# Reshaping a minibinder for a Hymenobacter protein

The target is a STAS/SEC14 domain-containing protein from Hymenobacter. Its binding site combines an exposed strand with neighbouring helices and loops.

Target sequence: MHLQLLATTPVLSVFHDAKNDWLYLDWQGNLTLCLVQESCAAVAQCFRQKSYARVLNDNTSVTGLSPEVASWLATECLPRMKLSPIEYLAWTYPPTIDTQSWINIALYQIDGPVVVMFDDVESAYAWLREVKFRFPKMLAAQRSYPELSRKMCS

Starting minibinder, 92 residues: DDDDEYEIEEKEIEILLTEPDGSRLTVYALVTYVRDLSADDPDDDENISFTINAVFIPDVKDPKRINRLLERAYEILEIIFEAFVRYHRARR

Folding the sequences together gives this model.
């Protein structure tokens, strides 16, 4: 039991899991744009203090997410993931189908880490602990498109 | 025409896998395909990108099984991408 609270907002608690040495993001409640922006800023500050290669992004306690949040994540947040130190991202779905649909739309903007989605925290935790076996990269398919992101967002 | 955009396709791909014991399961991947239509040769593979955005493997809890299935899914997605690139090049 080695969780160290690094930051908290009304909808997010950020922990360092000291035993596993990863960042645990515990999202809760109805995610509005202002609260998500505040929370993402808190996460970014945590990354200024320490590089985390593994992140557990837990959305199982999320009760709602507005379409404007998904749009903001897709345009302002998730495209920058390729510049981050994150190599492995375990992402748990919230329970409601509408919220899952908005998350999937935003996920198309992630490039960089290996992202695996889960229905529960226990499976995400167990997988994230095992990722020390490196997934082999295979490819022509690894091209980046940063120019595309700028044109699409303007 | 030099203002031309990108061809962008965002797809959920369902991969039906059969494991050595004969059991079957579906793996889901979110993928993005982008072709630069403003390039001199938009069908050249240097102007086409394919990104694996996320993978979902429902109902599997064993992390070693998850990693095996993830590796298998990435292999299949590579085959799909290479076939897609070859198909577009063959139209030249």
């Amino acid at each position: 039991m080695h969780l160290q609270l690094l930051a908290t907002t009304p909808v997010l608690s950020v922990f360092h899991d000291a035993k596993n040495d990863w960042l645990y993001l515990d999202w809760q409640g109805n995610l509005t744009l202002c609260l998500v922006q505040e929370s993402c800023a808190a996460v970014a500050q945590c990354f200024r203090q320490k590089s985390y290669a593994r992140v557990l992004n837990d959305n199982t306690s999320v009760t709602g997410l507005s379409p404007e949040v998904a749009s903001w994540l897709a345009t302002e947040c998730l495209p920058r993931m390729k510049l981050s130190p994150i190599e492995y991202l375990a992402w748990t779905y919230p329970p409601t189908i509408d919220t899952q649909s908005w998350i999937n739309i935003a996920l198309y903007q992630i490039d960089g880490p290996v992202v695996v989605m889960f229905d529960d925290v226990e499976s995400a935790y167990a997988w994230l602990r095992e990722v020390k076996f490196r997934f082999p990269k295979m490819l022509a398919a690894q091209r980046s498109y940063p120019e595309l992101s700028r044109k699409m967002c303007s | 025409d030099d203002d031309d955009e990108y061809e962008i396709e965002e797809k959920e791909i369902e991969i039906l896998l059969t494991e050595p014991d004969g059991s079957r399961l579906t793996v889901y991947a979110l993928v993005t395909y982008v072709r630069d239509l403003s390039a001199d040769d938009p069908d050249d593979d240097e102007n086409i990108s394919f990104t694996i955005n996320a993978v979902f493997i429902p109902d599997v809890k064993d992390p070693k099984r998850i990693n095996r299935l993830l590796e298998r899914a990435y292999e299949i997605l590579e085959i799909i991408f290479e076939a897609f690139v070859r198909y577009h090049r063959a139209r030249r």

All structures and changes in binding here are predicted, not measured. Each trial edits the working design, the best binder so far.

## Trial 1: E10D and F56E

Q: On the binder's strands, Glu10 rests against target Tyr108, and Phe56 against Tyr93, Met117 and Asp119. A colleague expects E10D with F56E to weaken binding. Do you agree?

A: Yes, predicted binding is far weaker, and no reliable pose emerges. Putting a charge in place of a ring beside target Asp119 plausibly hurts, though shortening Glu10 may contribute.

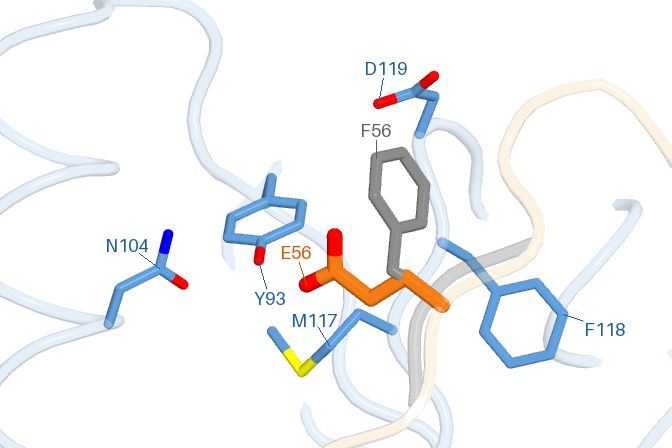
F56E overlaid on the earlier pose near target Tyr93, Met117 and Asp119, with the old side chain gray, the new orange and target residues blue. Here and below, any dashes link polar atoms that lie close in one sampled model; a bond that most other predictions lack is treated as absent in the text.

## Trial 2: T32L and E71I

Q: Binder strand residue Thr32 hydrogen-bonds to the backbone of target Tyr108, while helical Glu71 meets target Phe135. Is T32L with E71I an improvement?

A: No, it is a large predicted step backward, with no dependable placement. Leucine lacks threonine's bonding hydroxyl, a likely cost that cannot be separated from E71I.

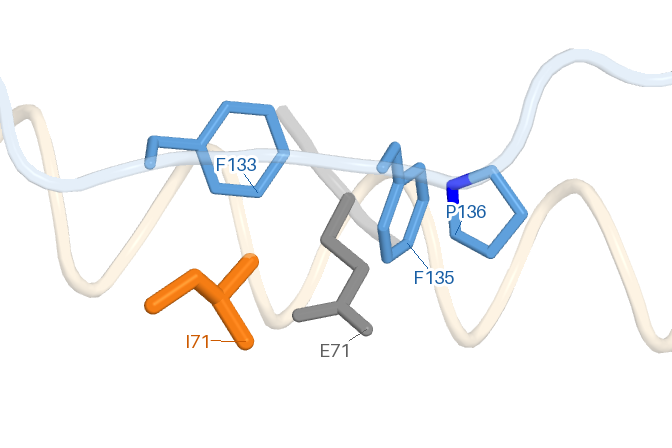
E71I beside target Phe133, Phe135 and Pro136.

## Trial 3: L30Y and T32I

Q: Binder Leu30 nestles against target Asn104, Leu107 and Tyr108, near Thr32's hydrogen bond. Is the L30Y, T32I variant worth synthesizing for tighter binding?

A: No, it is expected to bind far worse, and its pose is uncertain. Losing the Thr32 hydroxyl is again a suspect, although tyrosine may also fit poorly.

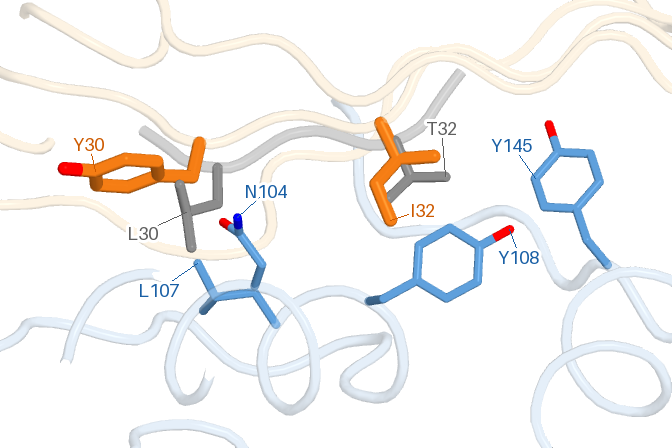
L30Y and T32I near target Asn104, Leu107 and Tyr108.

## Trial 4: N53T and Y74F

Q: Asn53, on the binder's third strand, hydrogen-bonds to the target backbone at Tyr108 and Ile110; helical Tyr74 grazes target Val114. Does N53T with Y74F bind more tightly or loosely?

A: Far more loosely, by prediction, with no settled pose. Threonine may be too short for asparagine's bonds, though Y74F is not tested alone.

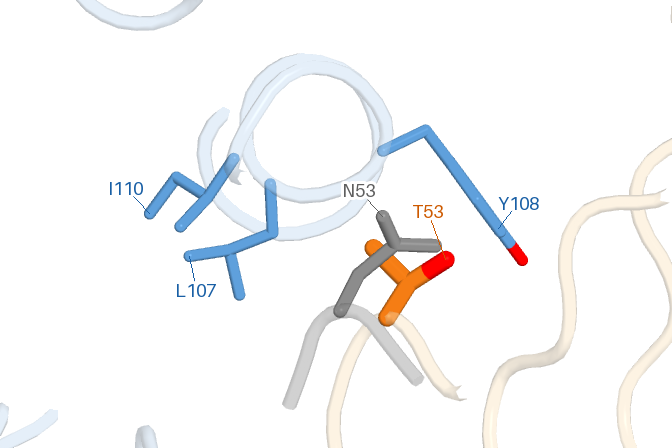
N53T overlaid on the earlier pose near target Leu107, Tyr108 and Ile110.

## Trial 5: V55L and Y74I

Q: Binder Val55 pairs backbone to backbone with target strand residues Val115 and Met117, while Tyr74 skims target Val114. If built, would V55L with Y74I beat the working design?

A: Probably not; it falls far short in the prediction and lacks a convincing pose. Leucine favors strands less than valine, and isoleucine is branched near the helix backbone, so either might disturb the fit.

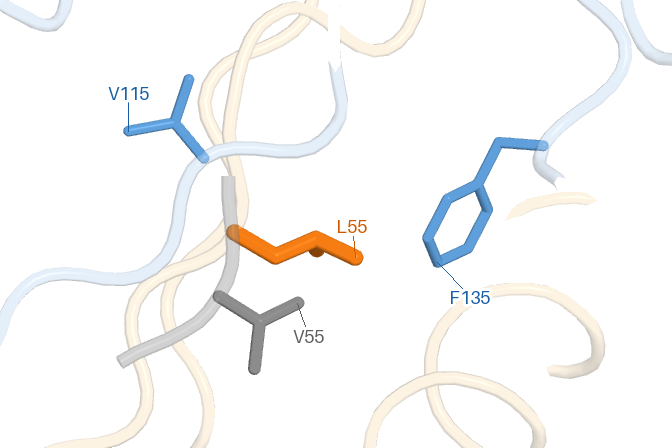
V55L with target Val115 and Phe135.

## Trial 6: E71R and E78D

Q: On the binder's helix, Glu71 leans on target Phe135, while Glu78 has no lasting target contact. What consequence do E71R and E78D have?

A: Predicted binding strengthens, and both edits enter the working design. The pose shifts: Arg71 still meets Phe135, while Asp78 contacts target Leu139 and forms a salt bridge with Arg143. That charge pairing may help, but neither edit can take sole credit.

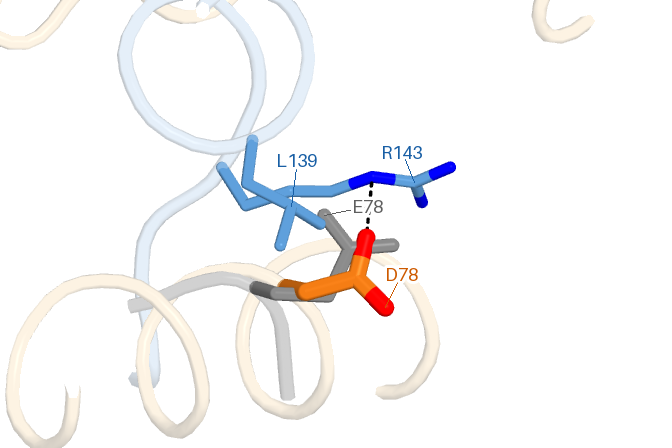
E78D near target Leu139 and Arg143, with the old binder overlaid on the new pose.

## Trial 7: L30I and T51P

Q: Binder Leu30 touches target Asn104, Leu107 and Tyr108, and strand residue Thr51 touches target Asp111. Would a colleague be justified in expecting tighter binding from L30I with T51P?

A: No, modelled binding is far poorer, with no trustworthy pose. Proline lacks a backbone amide hydrogen and may disrupt the strand; isoleucine's different shape could also matter.

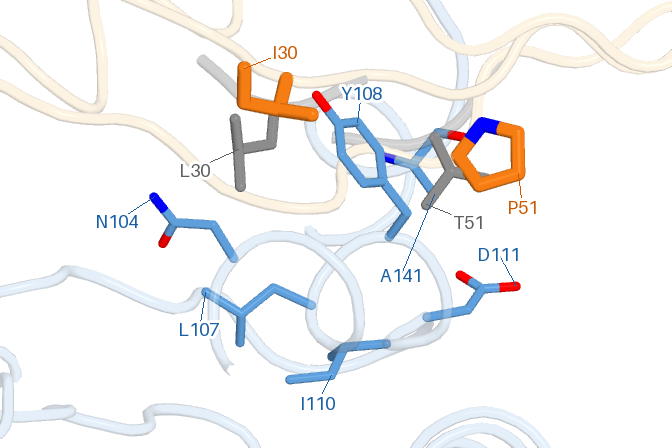
L30I and T51P overlaid on the earlier pose near target Leu107, Tyr108 and Asp111.

## Trial 8: K11D and N67E

Q: Binder strand residue Lys11 brushes target Tyr108. Helical Asn67 hydrogen-bonds to target Trp127 and the Glu130 backbone, and touches Phe135. Does K11D with N67E improve matters?

A: No, the predicted setback is large. In a shifted pose, Asp11 still brushes Tyr108, but Glu67 merely rests on target Phe133. Binder Glu12 loses its backbone hydrogen bond to Tyr108, and Arg71 leaves Phe135. Glutamate cannot donate hydrogen bonds as asparagine does, which may explain part of the loss.

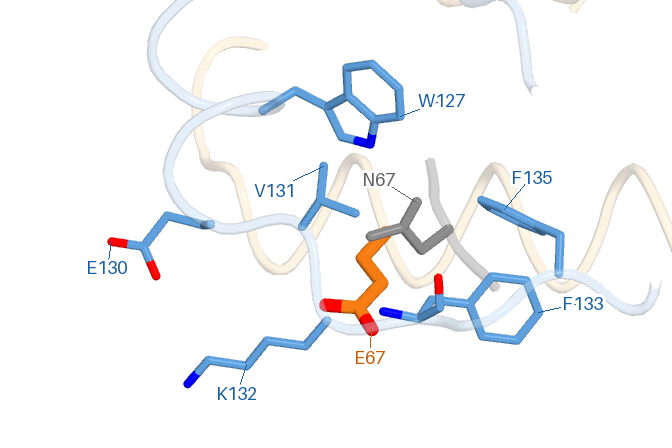
N67E among target Trp127, Glu130, Phe133 and Phe135.

## Trial 9: L77A and D78H

Q: In the binder's helix, Leu77 has no persistent target partner, while Asp78 engages target Leu139 and Arg143. Is L77A with D78H worth making?

A: No, computed binding is far worse and the placement unclear. Histidine gives up the negative charge facing Arg143, and alanine might loosen the binder's own packing.

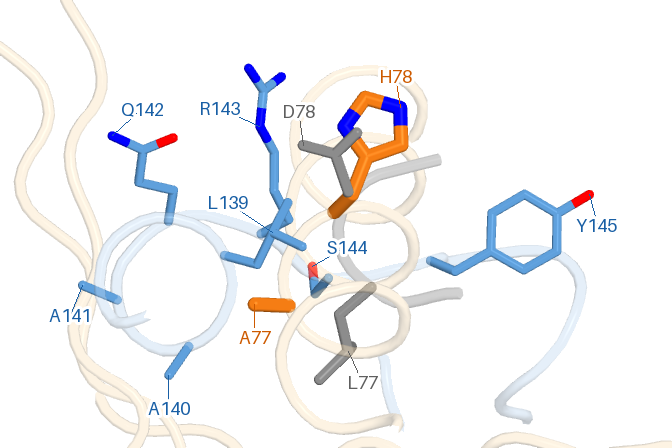
D78H and L77A overlaid on the earlier pose near target Leu139, Arg143 and Tyr145.

## Trial 10: E12L and D78E

Q: Binder strand residue Glu12 bonds through its backbone to target Tyr108, and Asp78 pairs with target Arg143. Is E12L with D78E tighter or looser?

A: Far looser in the prediction, without a reliable pose. D78E keeps the charge, so length may matter there, but E12L could equally be responsible.

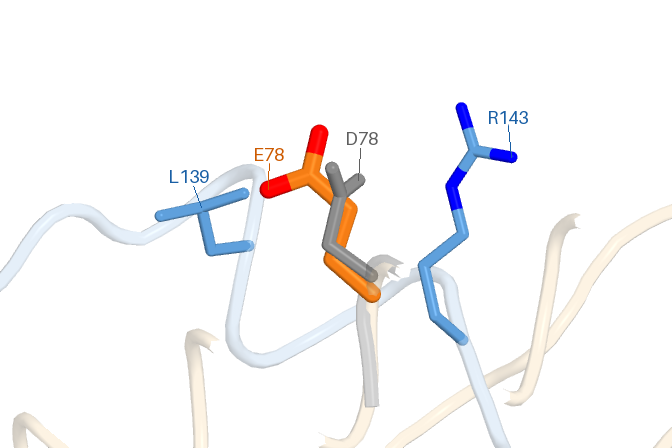
D78E overlaid on the earlier pose near target Leu139 and Arg143.

## Trial 11: L30F and I52V

Q: Binder Leu30 lies against target Asn104, Leu107 and Tyr108; strand residue Ile52 just reaches target Leu139 and Arg143. Once built, would L30F with I52V outperform the working design?

A: Most likely, yes: predicted binding improves, and both edits are kept. The pose shifts, Phe30 retains leucine's partners, and Val52 makes no steady target contact. The larger ring may cover the target helix better, though I52V could contribute.

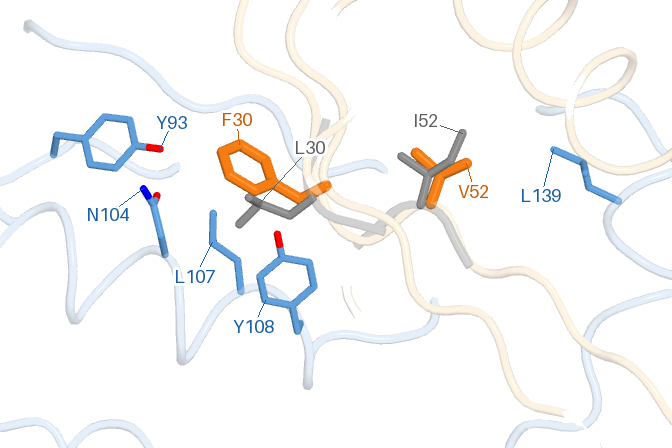
L30F and I52V near target Asn104, Leu107, Tyr108 and Leu139, with the old binder overlaid on the new pose.

## Trial 12: T51I and Y74F

Q: Binder Thr51 sits against target Asp111, and Tyr74 now grazes target Pro136. What do T51I and Y74F do to binding?

A: It becomes far weaker in the model. The pose moves and Phe74 meets target Phe135, but Ile51 leaves Asp111 and binder Thr32 loses its hydrogen bond. A small polar residue may suit the charged Asp111 better, though Y74F remains a suspect.

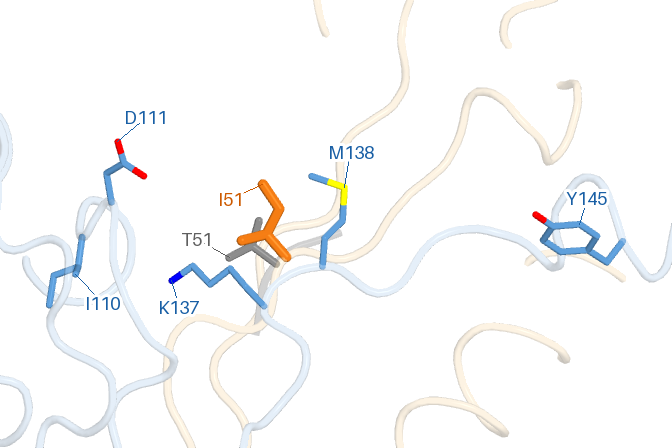
T51I near target Ile110, Asp111 and Met138.

## Trial 13: F30L and K64E

Q: Binder Phe30 covers target Asn104, Leu107 and Tyr108; helical Lys64 has no regular target contact. A colleague thinks F30L with K64E binds more poorly. Is that so?

A: Yes, far more poorly by prediction. Leu30 keeps the same partners and Glu64 gains none, so the contacts do not explain the drop.

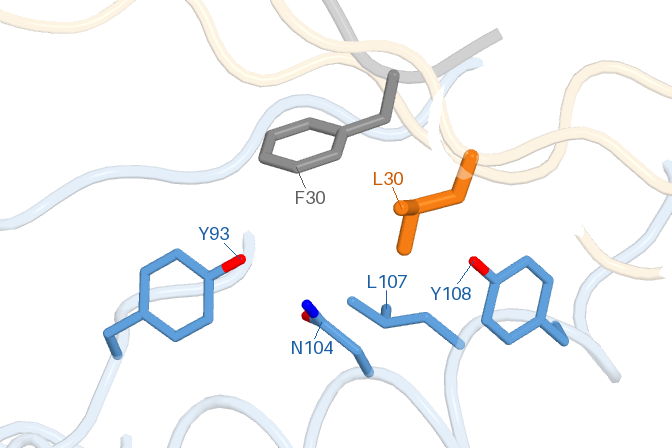
F30L beside target Asn104, Leu107 and Tyr108.

## Trial 14: F30L and F50M

Q: Binder Phe30 covers that same helical patch, while Phe50, on the third strand, lacks a steady target partner. Is F30L with F50M an improvement?

A: No, it is a predicted step backward. Met50 gains packing and a backbone hydrogen bond with target Arg143, but binder Thr32 loses its bond and Pro63 parts from target Trp127. Two losses sharing F30L suggest that the ring matters, without isolating it.

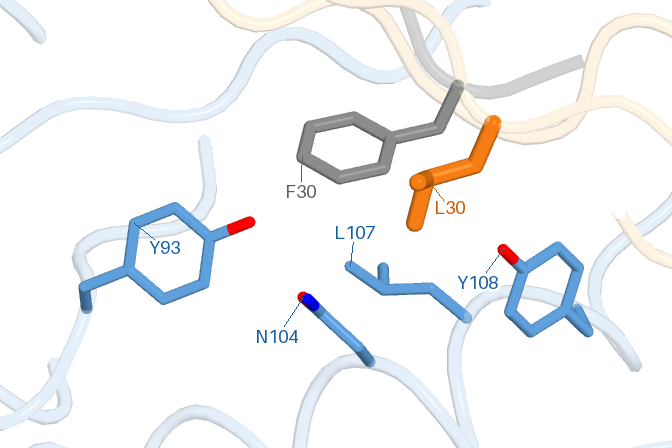
F30L with target Tyr93, Asn104, Leu107 and Tyr108.

## Trial 15: E46Q and I48Y

Q: Binder loop residue Glu46 skims target Ser144, and strand residue Ile48 skims target Gln142. Does E46Q with I48Y merit synthesis?

A: No, it is expected to bind worse. Gln46 gains a backbone hydrogen bond to target Tyr145, and Tyr48 brushes target Ala141, Gln142 and Tyr145. These contacts leave the decline unexplained.

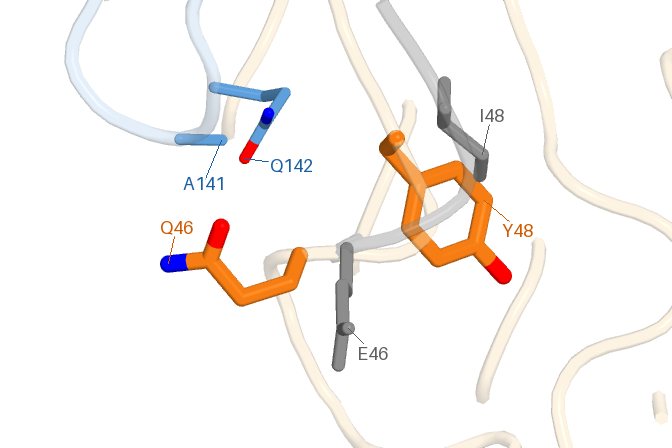
E46Q and I48Y near target Ala141 and Gln142.

## What this target wants

The best design carries L30F, I52V, E71R and E78D. It has a confidently modelled interface and is predicted to bind far better than the start.

Final sequence: DDDDEYEIEEKEIEILLTEPDGSRLTVYAFVTYVRDLSADDPDDDENISFTVNAVFIPDVKDPKRINRLLRRAYEILDIIFEAFVRYHRARR

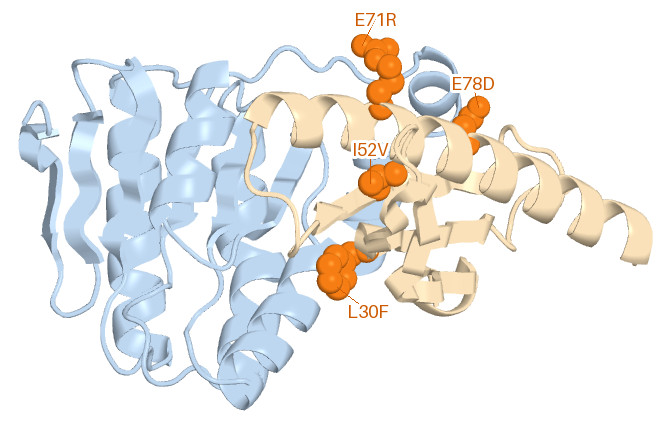
The final complex, with the target pale blue, the binder pale orange and changed side chains as orange spheres.

The predictions favor a binder strand paired through Val55 with target Val115 and Met117, flanked by small Ala54 and aromatic Phe56. Around target Tyr108, they favor binder Phe30 for packing and polar Thr32 and Asn53 for hydrogen bonds to the backbone, with Thr51 beside target Asp111.

On the binder's helix, nonpolar Pro63, Ile66 and Leu70 meet target Trp127, and the Asn67 amide hydrogen-bonds to it. Nearby, binder Lys61 pairs with target Asp120. Arg71 and Asp78 are favored together, though they end against target Phe133 and against Met138 and Leu139, respectively, without the Arg143 salt bridge.

Since every edit comes paired, the cautions are inferences: avoid proline in the pairing strand, an acid at binder position 56 or 67, and hydrophobic replacements for Thr32 or Thr51. New contacts at the rim do not by themselves improve predicted binding.